User: The target is the tRNA threonylcarbamoyladenosine biosynthesis protein TsaE from Flavobacteriales.

Target sequence: MAEKHPLHRVWASGPFDFDGLSEAAERLTTVLTEVLRPAEGGAIPAGVVALQGEMGAGKTTLVKALCAAWNVEEDAVSPTFGLVQCYKGQGRAIYHLDLYRLKDEEEAWDLGLTEYFDGDGLNFVEWPEQAPGVLPADAVLLEVRVNGPQHDGTRELFLSVPHQRGM

Starting minibinder: SIKIELPPDATDEEFEEFLEELRRKFIANYGGIEGDDAEFYEELVRLFRRVHRAGQEHRRRKAAQQ

Predicted structure:
């Protein structure tokens, strides 16, 4: 898995406000199941989702909405100052990694973060730009965009995936 | 959910202390380590042991290059 491929957009949510978040997350779970490693019985897929967006865009809130759509029980503790939050999903662990406080990419290697990505879990990685070299080549990109002033804080989601070799 | 924080240069002793804390948090959050919870708990322990070893190996290689 040494070579990275260009990303191409495969899905967009359209604009939504807070009341529309649950519905957008439900639609996104369907798309994620199609682009990540599938599970038998419609369970949570496996893989790495790089989360991109400015601070305050709602990346953590989106992860919680996705967990809710997969019926994952969530205790209310935010990972604001922790590096990794672990969730028990139905048949698959979910890991939420926030790389904001990494000093550099070397620290990601020192922490052994590639082991999360090589496993069978579903990984959401906030601030992936802090350590792009540790992400696997098949990581998908989920952008959370804050729409401009004319839209009064609506969000849009964009999902992009790497081109598969030999297509 | 379980919040995890381990320094990148943790010693083996600090890591074993981390695993004991993980066990306590897991029991507090899920009520025990039995049934489906046992499988998830063991998966976490196995993962974190690999994570710890990988970090140690990387640091060892870096030190050998200096």
């Amino acid at each position: 898995m040494a070579e990275k491929h260009p990303l191409h957009r495969v899905w967009a949510s359209g604009p939504f406000d807070f009341d529309g978040l649950s519905e957008a997350a439900e639609r996104l779970t369907t798309v994620l199941t199609e682009v990540l490693r599938p599970a038998e019985g419609g369970a949570i897929p496996a893989g790495v989702v790089a989360l991109q967006g400015e601070m305050g865009a709602g990346k953590t809130t989106l992860v919680k909405a996705l967990c809710a759509a997969w019926n994952v029980e969530e205790d209310a503790v935010s990972p604001t100052f922790g590096l990794v939050q672990c969730y028990k999903g139905q048949g698959r662990a979910i890991y939420h990694l926030d790389l904001y406080r990494l000093k550099d990419e070397e620290e990601a290697w020192d922490l052994g973060l590639t082991e999360y990505f090589d496993g069978d879990g579903l990984n959401f990685v906030e601030w992936p730009e802090q350590a792009p070299g540790v992400l696997p080549a098949d990581a998908v990109l989920l952008e959370v965009r804050v729409n401009g002033p004319q839209h009064d804080g609506t969000r849009e989601l964009f999902l992009s995936v790497p081109h598969q070799r030999g297509m | 959910s379980i919040k995890i924080e381990l320094p990148p240069d943790a010693t083996d002793e600090e890591f074993e202390e981390f695993l004991e804390e993980l066990r306590r948090k897991f029991i507090a959050n899920y009520g025990g380590i039995e049934g489906d919870d046992a499988e998830f708990y063991e998966e976490l322990v196995r993962l974190f042991r690999r994570v710890h070893r990988a970090g140690q190996e990387h640091r060892r290689r870096k030190a050998a290059q200096q």

Expert: All structures and outcomes here are model predictions, untested by experiment.

User: The first candidate changes binder phenylalanine 40 to aspartate. In helix 2, the ring rests against target Tyr87, Lys88 and Ala93. Would this be preferred over the starting design, our reference?

Expert: No, the reference is predicted to bind better. Asp40 only grazes target Lys88, so a small charged group probably cannot replace the ring's packing.

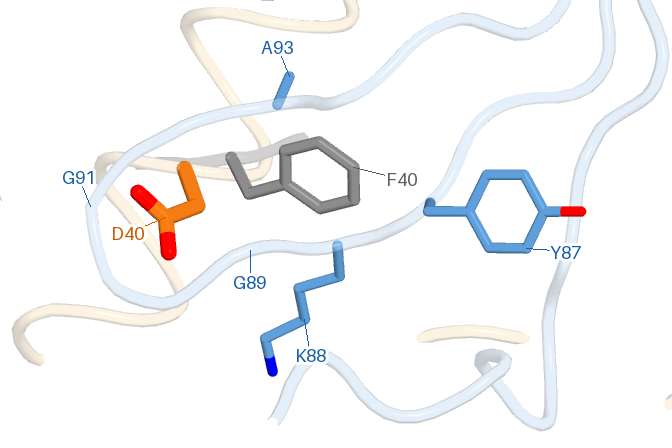
Phenylalanine 40 to aspartate, with the old side chain gray, the new one orange, and target Tyr87, Lys88 and Ala93 blue. Here and below, any dashes link polar atoms that lie close in one sampled model; some don't hold up in repeat predictions, and the text doesn't count them.

User: Next come phenylalanine 40 to tyrosine and leucine 47 to valine. Leu47, also in helix 2, contacts target Tyr95, Glu115 and Tyr116. Does the pair compromise recognition?

Expert: No, predicted recognition improves, making this the reference. Tyr40 keeps the ring's contacts and hydrogen-bonds to the target backbone at Val77 and Lys88, while Val47 retains both target tyrosines. Either edit could be responsible.

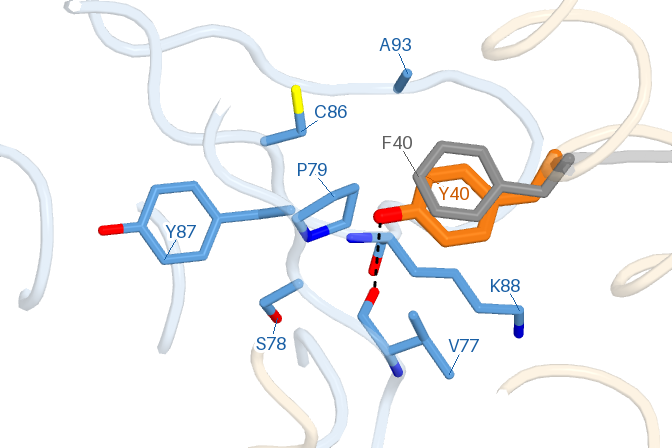
Phenylalanine 40 to tyrosine, beside target Val77, Tyr87, Lys88 and Ala93.

User: Phe48 in helix 2 touches target Pro79, Phe81 and Cys86. Would dropping phenylalanine 48 to tryptophan from the panel mean missing a better binder?

Expert: No, predicted binding declines. Trp48 keeps those contacts and hydrogen-bonds to target Tyr116, but binder Val47 loses target Tyr95. The larger ring may disturb neighboring packing in this design.

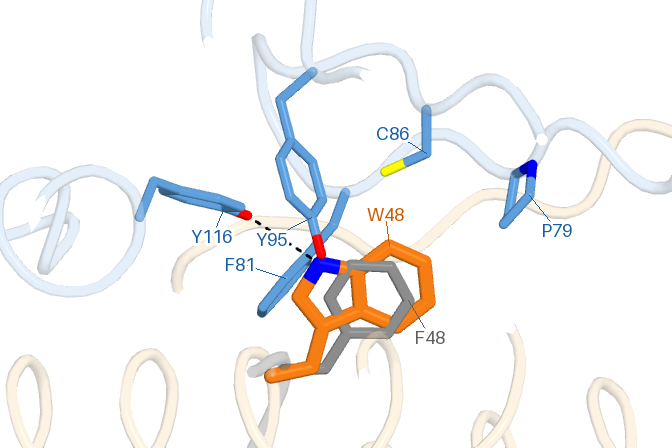
Phenylalanine 48 to tryptophan, among target Pro79, Phe81, Cys86 and Tyr116.

User: Explain what leucine 44 to tryptophan does. This helix 2 leucine lies against target Pro79, Cys86 and Tyr95.

Expert: It impairs modelled binding. Trp44 trades target Tyr95 for Tyr87 and Lys88, and binder Tyr40 loses target Tyr87, suggesting that the two binder rings compete for space.

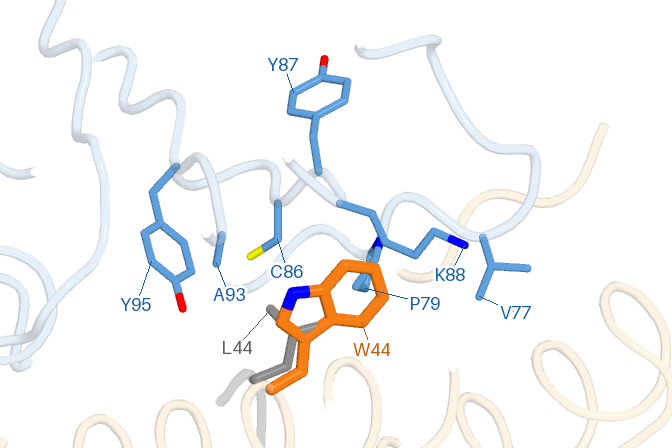
Leucine 44 to tryptophan, near target Cys86, Tyr87, Lys88 and Tyr95.

User: Binder loop residue Glu5 touches target Thr80. Would glutamate 5 to arginine be preferred over the reference?

Expert: No, neither is predicted to bind better. Arg5 hydrogen-bonds to the backbone of target Phe81, and the binder shifts. Its Ser1 gains contacts as its Ile2, Ile4 and Leu6 lose some, perhaps an even trade.

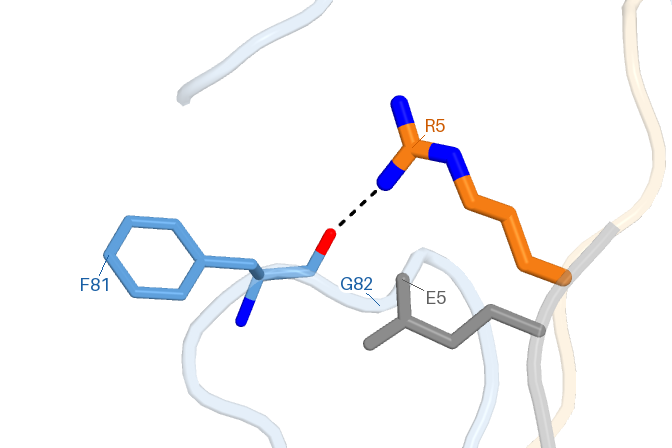
Glutamate 5 to arginine, near target Phe81 and Gly82, with the old binder overlaid on the new pose.

User: Does proline 8 to lysine compromise recognition? This loop proline sits against target Gly82 and Leu111.

Expert: No, computed recognition is essentially unaffected, though the pose moves. Lys8 keeps target Leu111 and forms a salt bridge with Glu107, which repulsion from target Lys103 may offset.

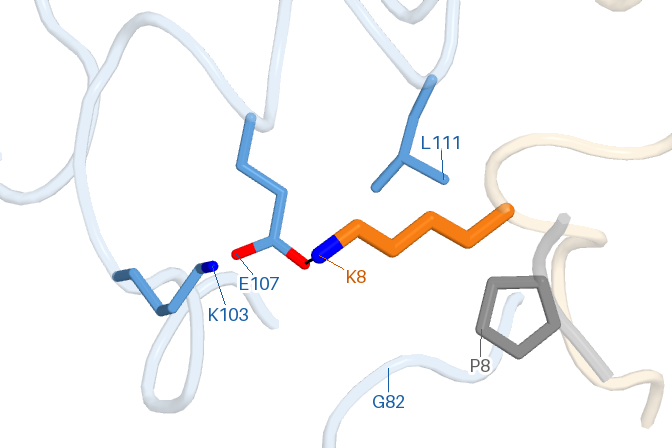
Proline 8 to lysine, with target Gly82, Lys103, Glu107 and Leu111.

User: Another candidate combines serine 1 to glutamate with phenylalanine 48 to lysine. Terminal Ser1 shares a backbone hydrogen bond with target Glu74, and Phe48 meets target Pro79, Phe81 and Cys86. Would skipping it mean missing a better binder?

Expert: No, binding is expected to decline. Glu1 only brushes target Ala76, and Lys48 hydrogen-bonds to target Tyr116 but gives up the ring's packing. A charge may suit that nonpolar patch poorly, though the edits are not separated.

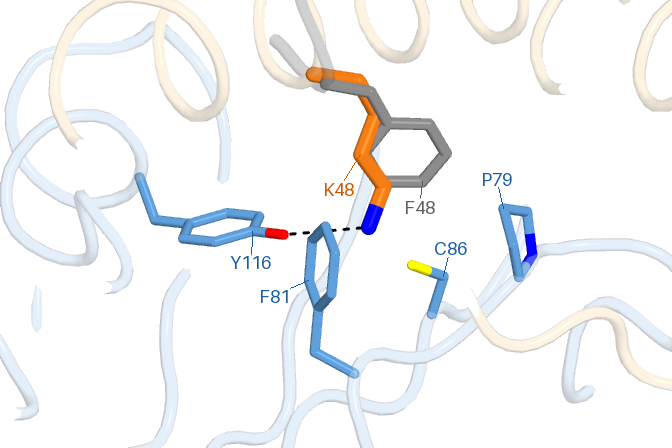
Phenylalanine 48 to lysine, among target Pro79, Phe81, Cys86 and Tyr116.

User: Explain what lysine 3 to tyrosine does. Lys3, in the binder's strand, scarcely reaches target Ser78.

Expert: It leaves predicted binding about unchanged. Tyr3 leans on target Thr80, but losses elsewhere, including binder Ile4's backbone bond to that threonine, may cancel the gain.

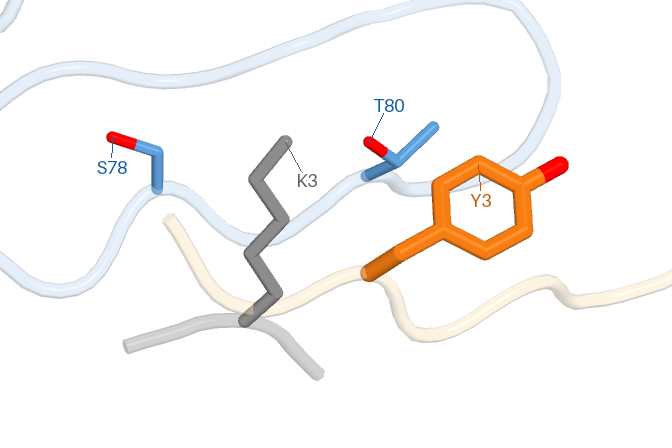
Lysine 3 to tyrosine, beside target Ser78 and Thr80.

User: Now take glutamate 5 to leucine together with phenylalanine 48 to leucine. Binder Glu5 rests on target Thr80, and binder Phe48 on target Pro79, Phe81 and Cys86. Would this candidate be preferred?

Expert: No, neither has the edge in modelled binding. The binder repositions, with Leu5 against target Leu83 and Leu48 against target Tyr116. These new nonpolar contacts may balance the lost ones, but each edit's share is unknown.

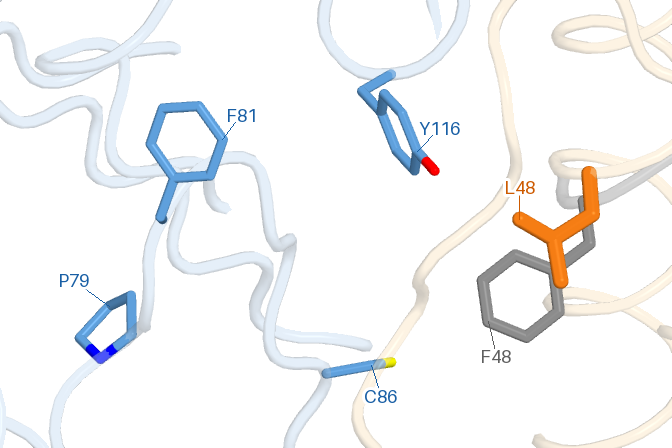
Phenylalanine 48 to leucine, among target Pro79, Phe81, Cys86 and Tyr116.

User: Gly55 in helix 2 lightly skims target Trp109 through Gly112. Does glycine 55 to alanine compromise recognition?

Expert: No, predicted recognition holds steady. The added methyl meets target Leu111, apparently too small a contact to matter.

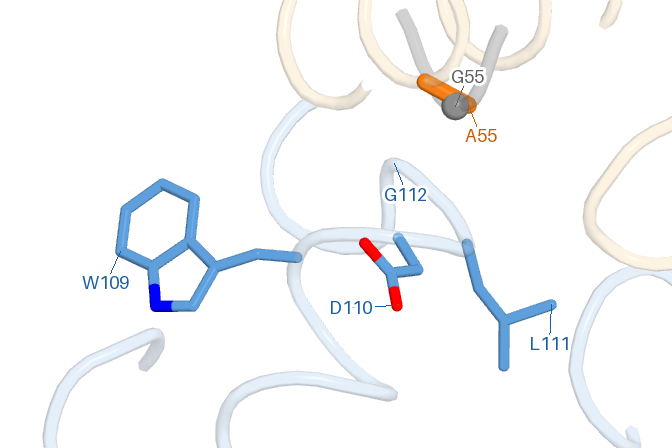
Glycine 55 to alanine, facing target Trp109, Asp110, Leu111 and Gly112.

User: Tyr30 in helix 1 touches target Val77 and hydrogen-bonds to its backbone. If I drop tyrosine 30 to valine, do I miss a better binder?

Expert: No, it is expected to bind about the same. Val30 makes no lasting target contact, which suggests the tyrosine's interactions are dispensable.

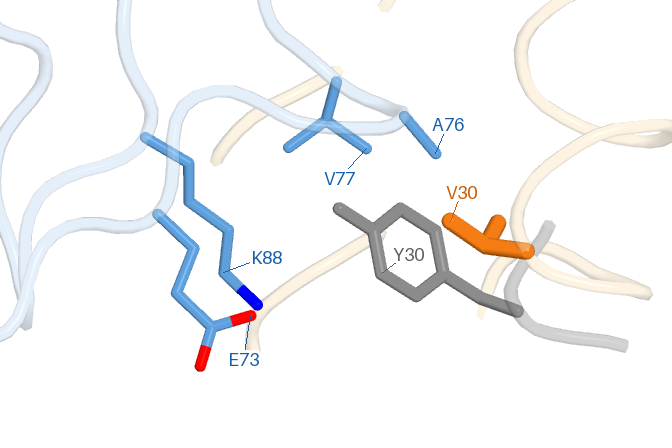
Tyrosine 30 to valine, with target Glu73, Ala76, Val77 and Lys88.

User: Leu22 in helix 1 contacts target Pro79. Explain what leucine 22 to phenylalanine does.

Expert: It enhances predicted binding, and this candidate becomes the reference. Phe22 has no persistent target contact, and binder Leu6 and Phe15 lose target Phe81, while binder His58 gains packing against target Glu106. These contacts do not readily explain the improvement.

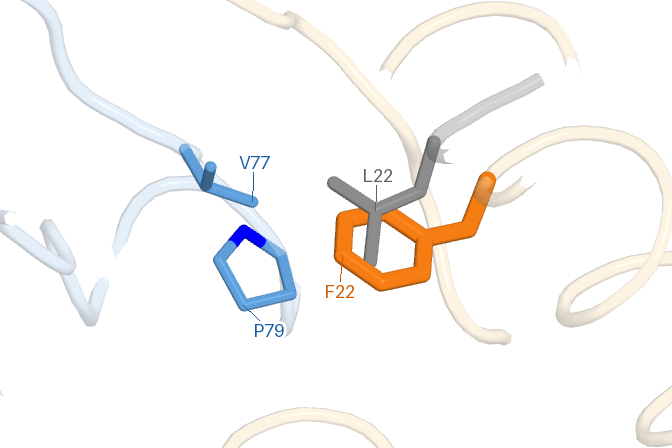
Leucine 22 to phenylalanine, near target Val77 and Pro79.

User: Would proline 7 to alanine be preferred over the reference? This loop proline has no stable contact with the target.

Expert: No, computed binding is much the same. Ala7 just grazes target Leu111, so the position seems peripheral.

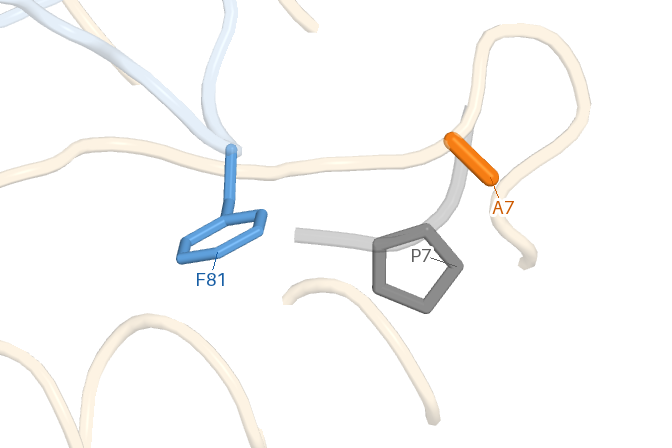
Proline 7 to alanine, with target Phe81.

User: In the current reference, binder Phe48 only brushes target Tyr116. Does phenylalanine 48 to tryptophan compromise recognition here?

Expert: No, predicted recognition improves, and this becomes the reference. Trp48 nestles against target Val77, Pro79 and Tyr116, hydrogen-bonding to the last. Binder Ile4 and Leu6 gain backbone bonds to target Ser78 and Pro79. This edit fares worse alongside Leu22, so Phe22 probably changes how the binder sits, leaving room for the larger ring.

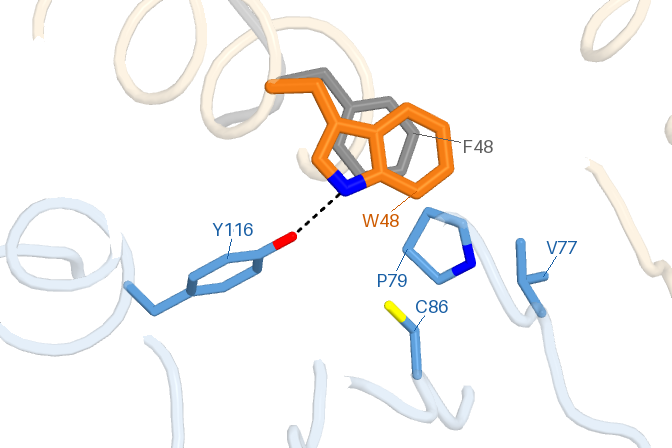
Phenylalanine 48 to tryptophan, among target Val77, Pro79, Cys86 and Tyr116.

User: Strand residue Ile4 pairs its backbone with target Ser78. Would leaving out isoleucine 4 to tryptophan cost me a better binder?

Expert: No, expected binding falls. Trp4 rests on target Pro79, but that pairing disappears, as do binder Ile2's backbone bonds to target Ala76 and Ser78. The bulk probably displaces the strand.

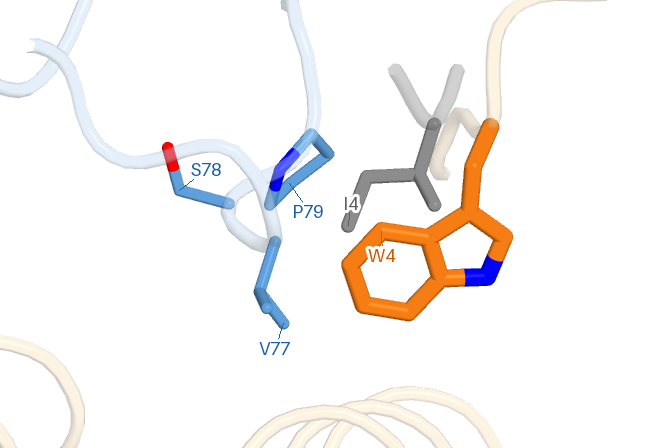
Isoleucine 4 to tryptophan, beside target Val77, Ser78 and Pro79.

User: Explain what isoleucine 4 to leucine does at that same backbone pairing.

Expert: It impairs predicted binding. Leu4 pairs with target Thr80 instead, and binder Ile2 and Leu6 lose backbone bonds to target Ala76 and Pro79. Size alone cannot explain this. Isoleucine's beta branching, which both replacements lack, favors strands and may keep this one aligned.

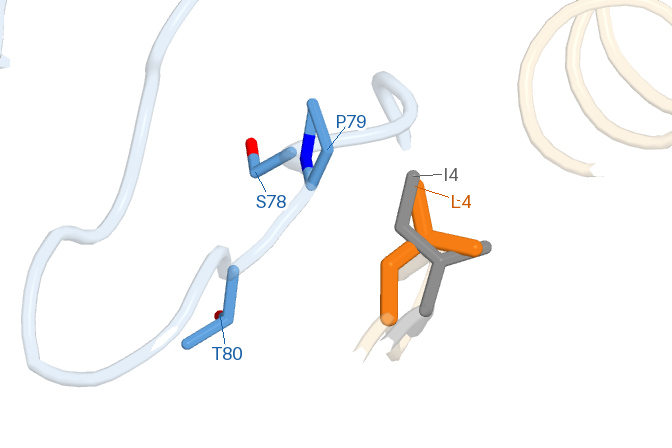
Isoleucine 4 to leucine, beside target Ser78, Pro79 and Thr80.

User: Binder Tyr40 contacts target Val77, Tyr87, Lys88 and Ala93 and hydrogen-bonds to the target backbone from Cys86 to Lys88. Would tyrosine 40 to phenylalanine be preferred?

Expert: No, modelled binding is about the same, and Tyr40 stays. Phe40 loses the hydrogen bonds but keeps the packing and adds target Cys86, so the ring probably matters more than the hydroxyl.

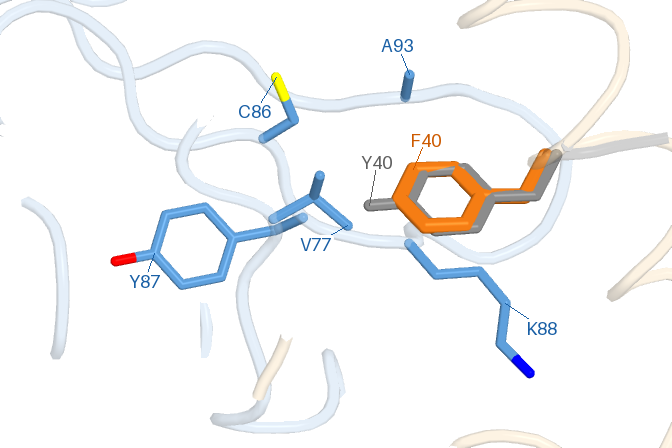
Tyrosine 40 to phenylalanine, with target Val77, Cys86, Tyr87, Lys88 and Ala93.

User: Which design is best overall?

Expert: The one carrying Phe22, Tyr40, Val47 and Trp48. It is predicted to bind far better than the start, with a confidently modelled interface.

Final sequence: SIKIELPPDATDEEFEEFLEEFRRKFIANYGGIEGDDAEYYEELVRVWRRVHRAGQEHRRRKAAQQ

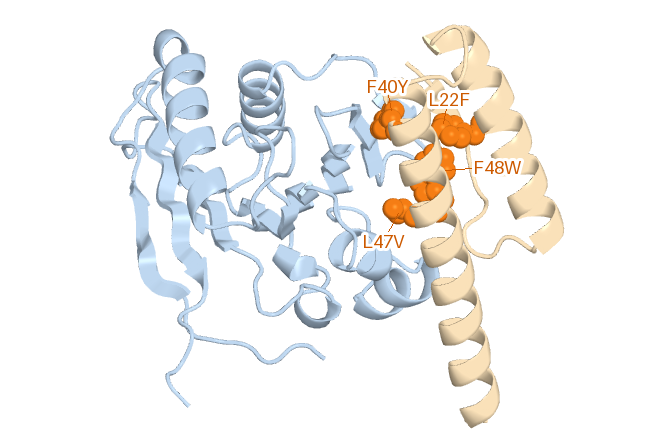
The final complex, with the target pale blue, the binder pale orange, and side chains that differ from the start as orange spheres.

User: What does this target want from a binder?

Expert: The predictions favor a largely nonpolar helix face: an aromatic ring at 40 against target Tyr87, Lys88 and Ala93, with Leu44 and Val47 covering the target's Cys86, Tyr95 and Tyr116 patch. Tryptophan suits position 48 when Phe22 accompanies it. They also favor a binder strand whose Ile2 and Ile4 pair with the target backbone at Ala76 and Ser78.

Salt bridges surround this core, from binder Asp37, Arg50 and Lys62 to target Lys88, Glu115, and Glu106 with Asp110, respectively, though no candidate edits them. The predictions argue against aspartate at 40, tryptophan at 44, leucine or tryptophan at 4 and, less certainly, lysine at 48.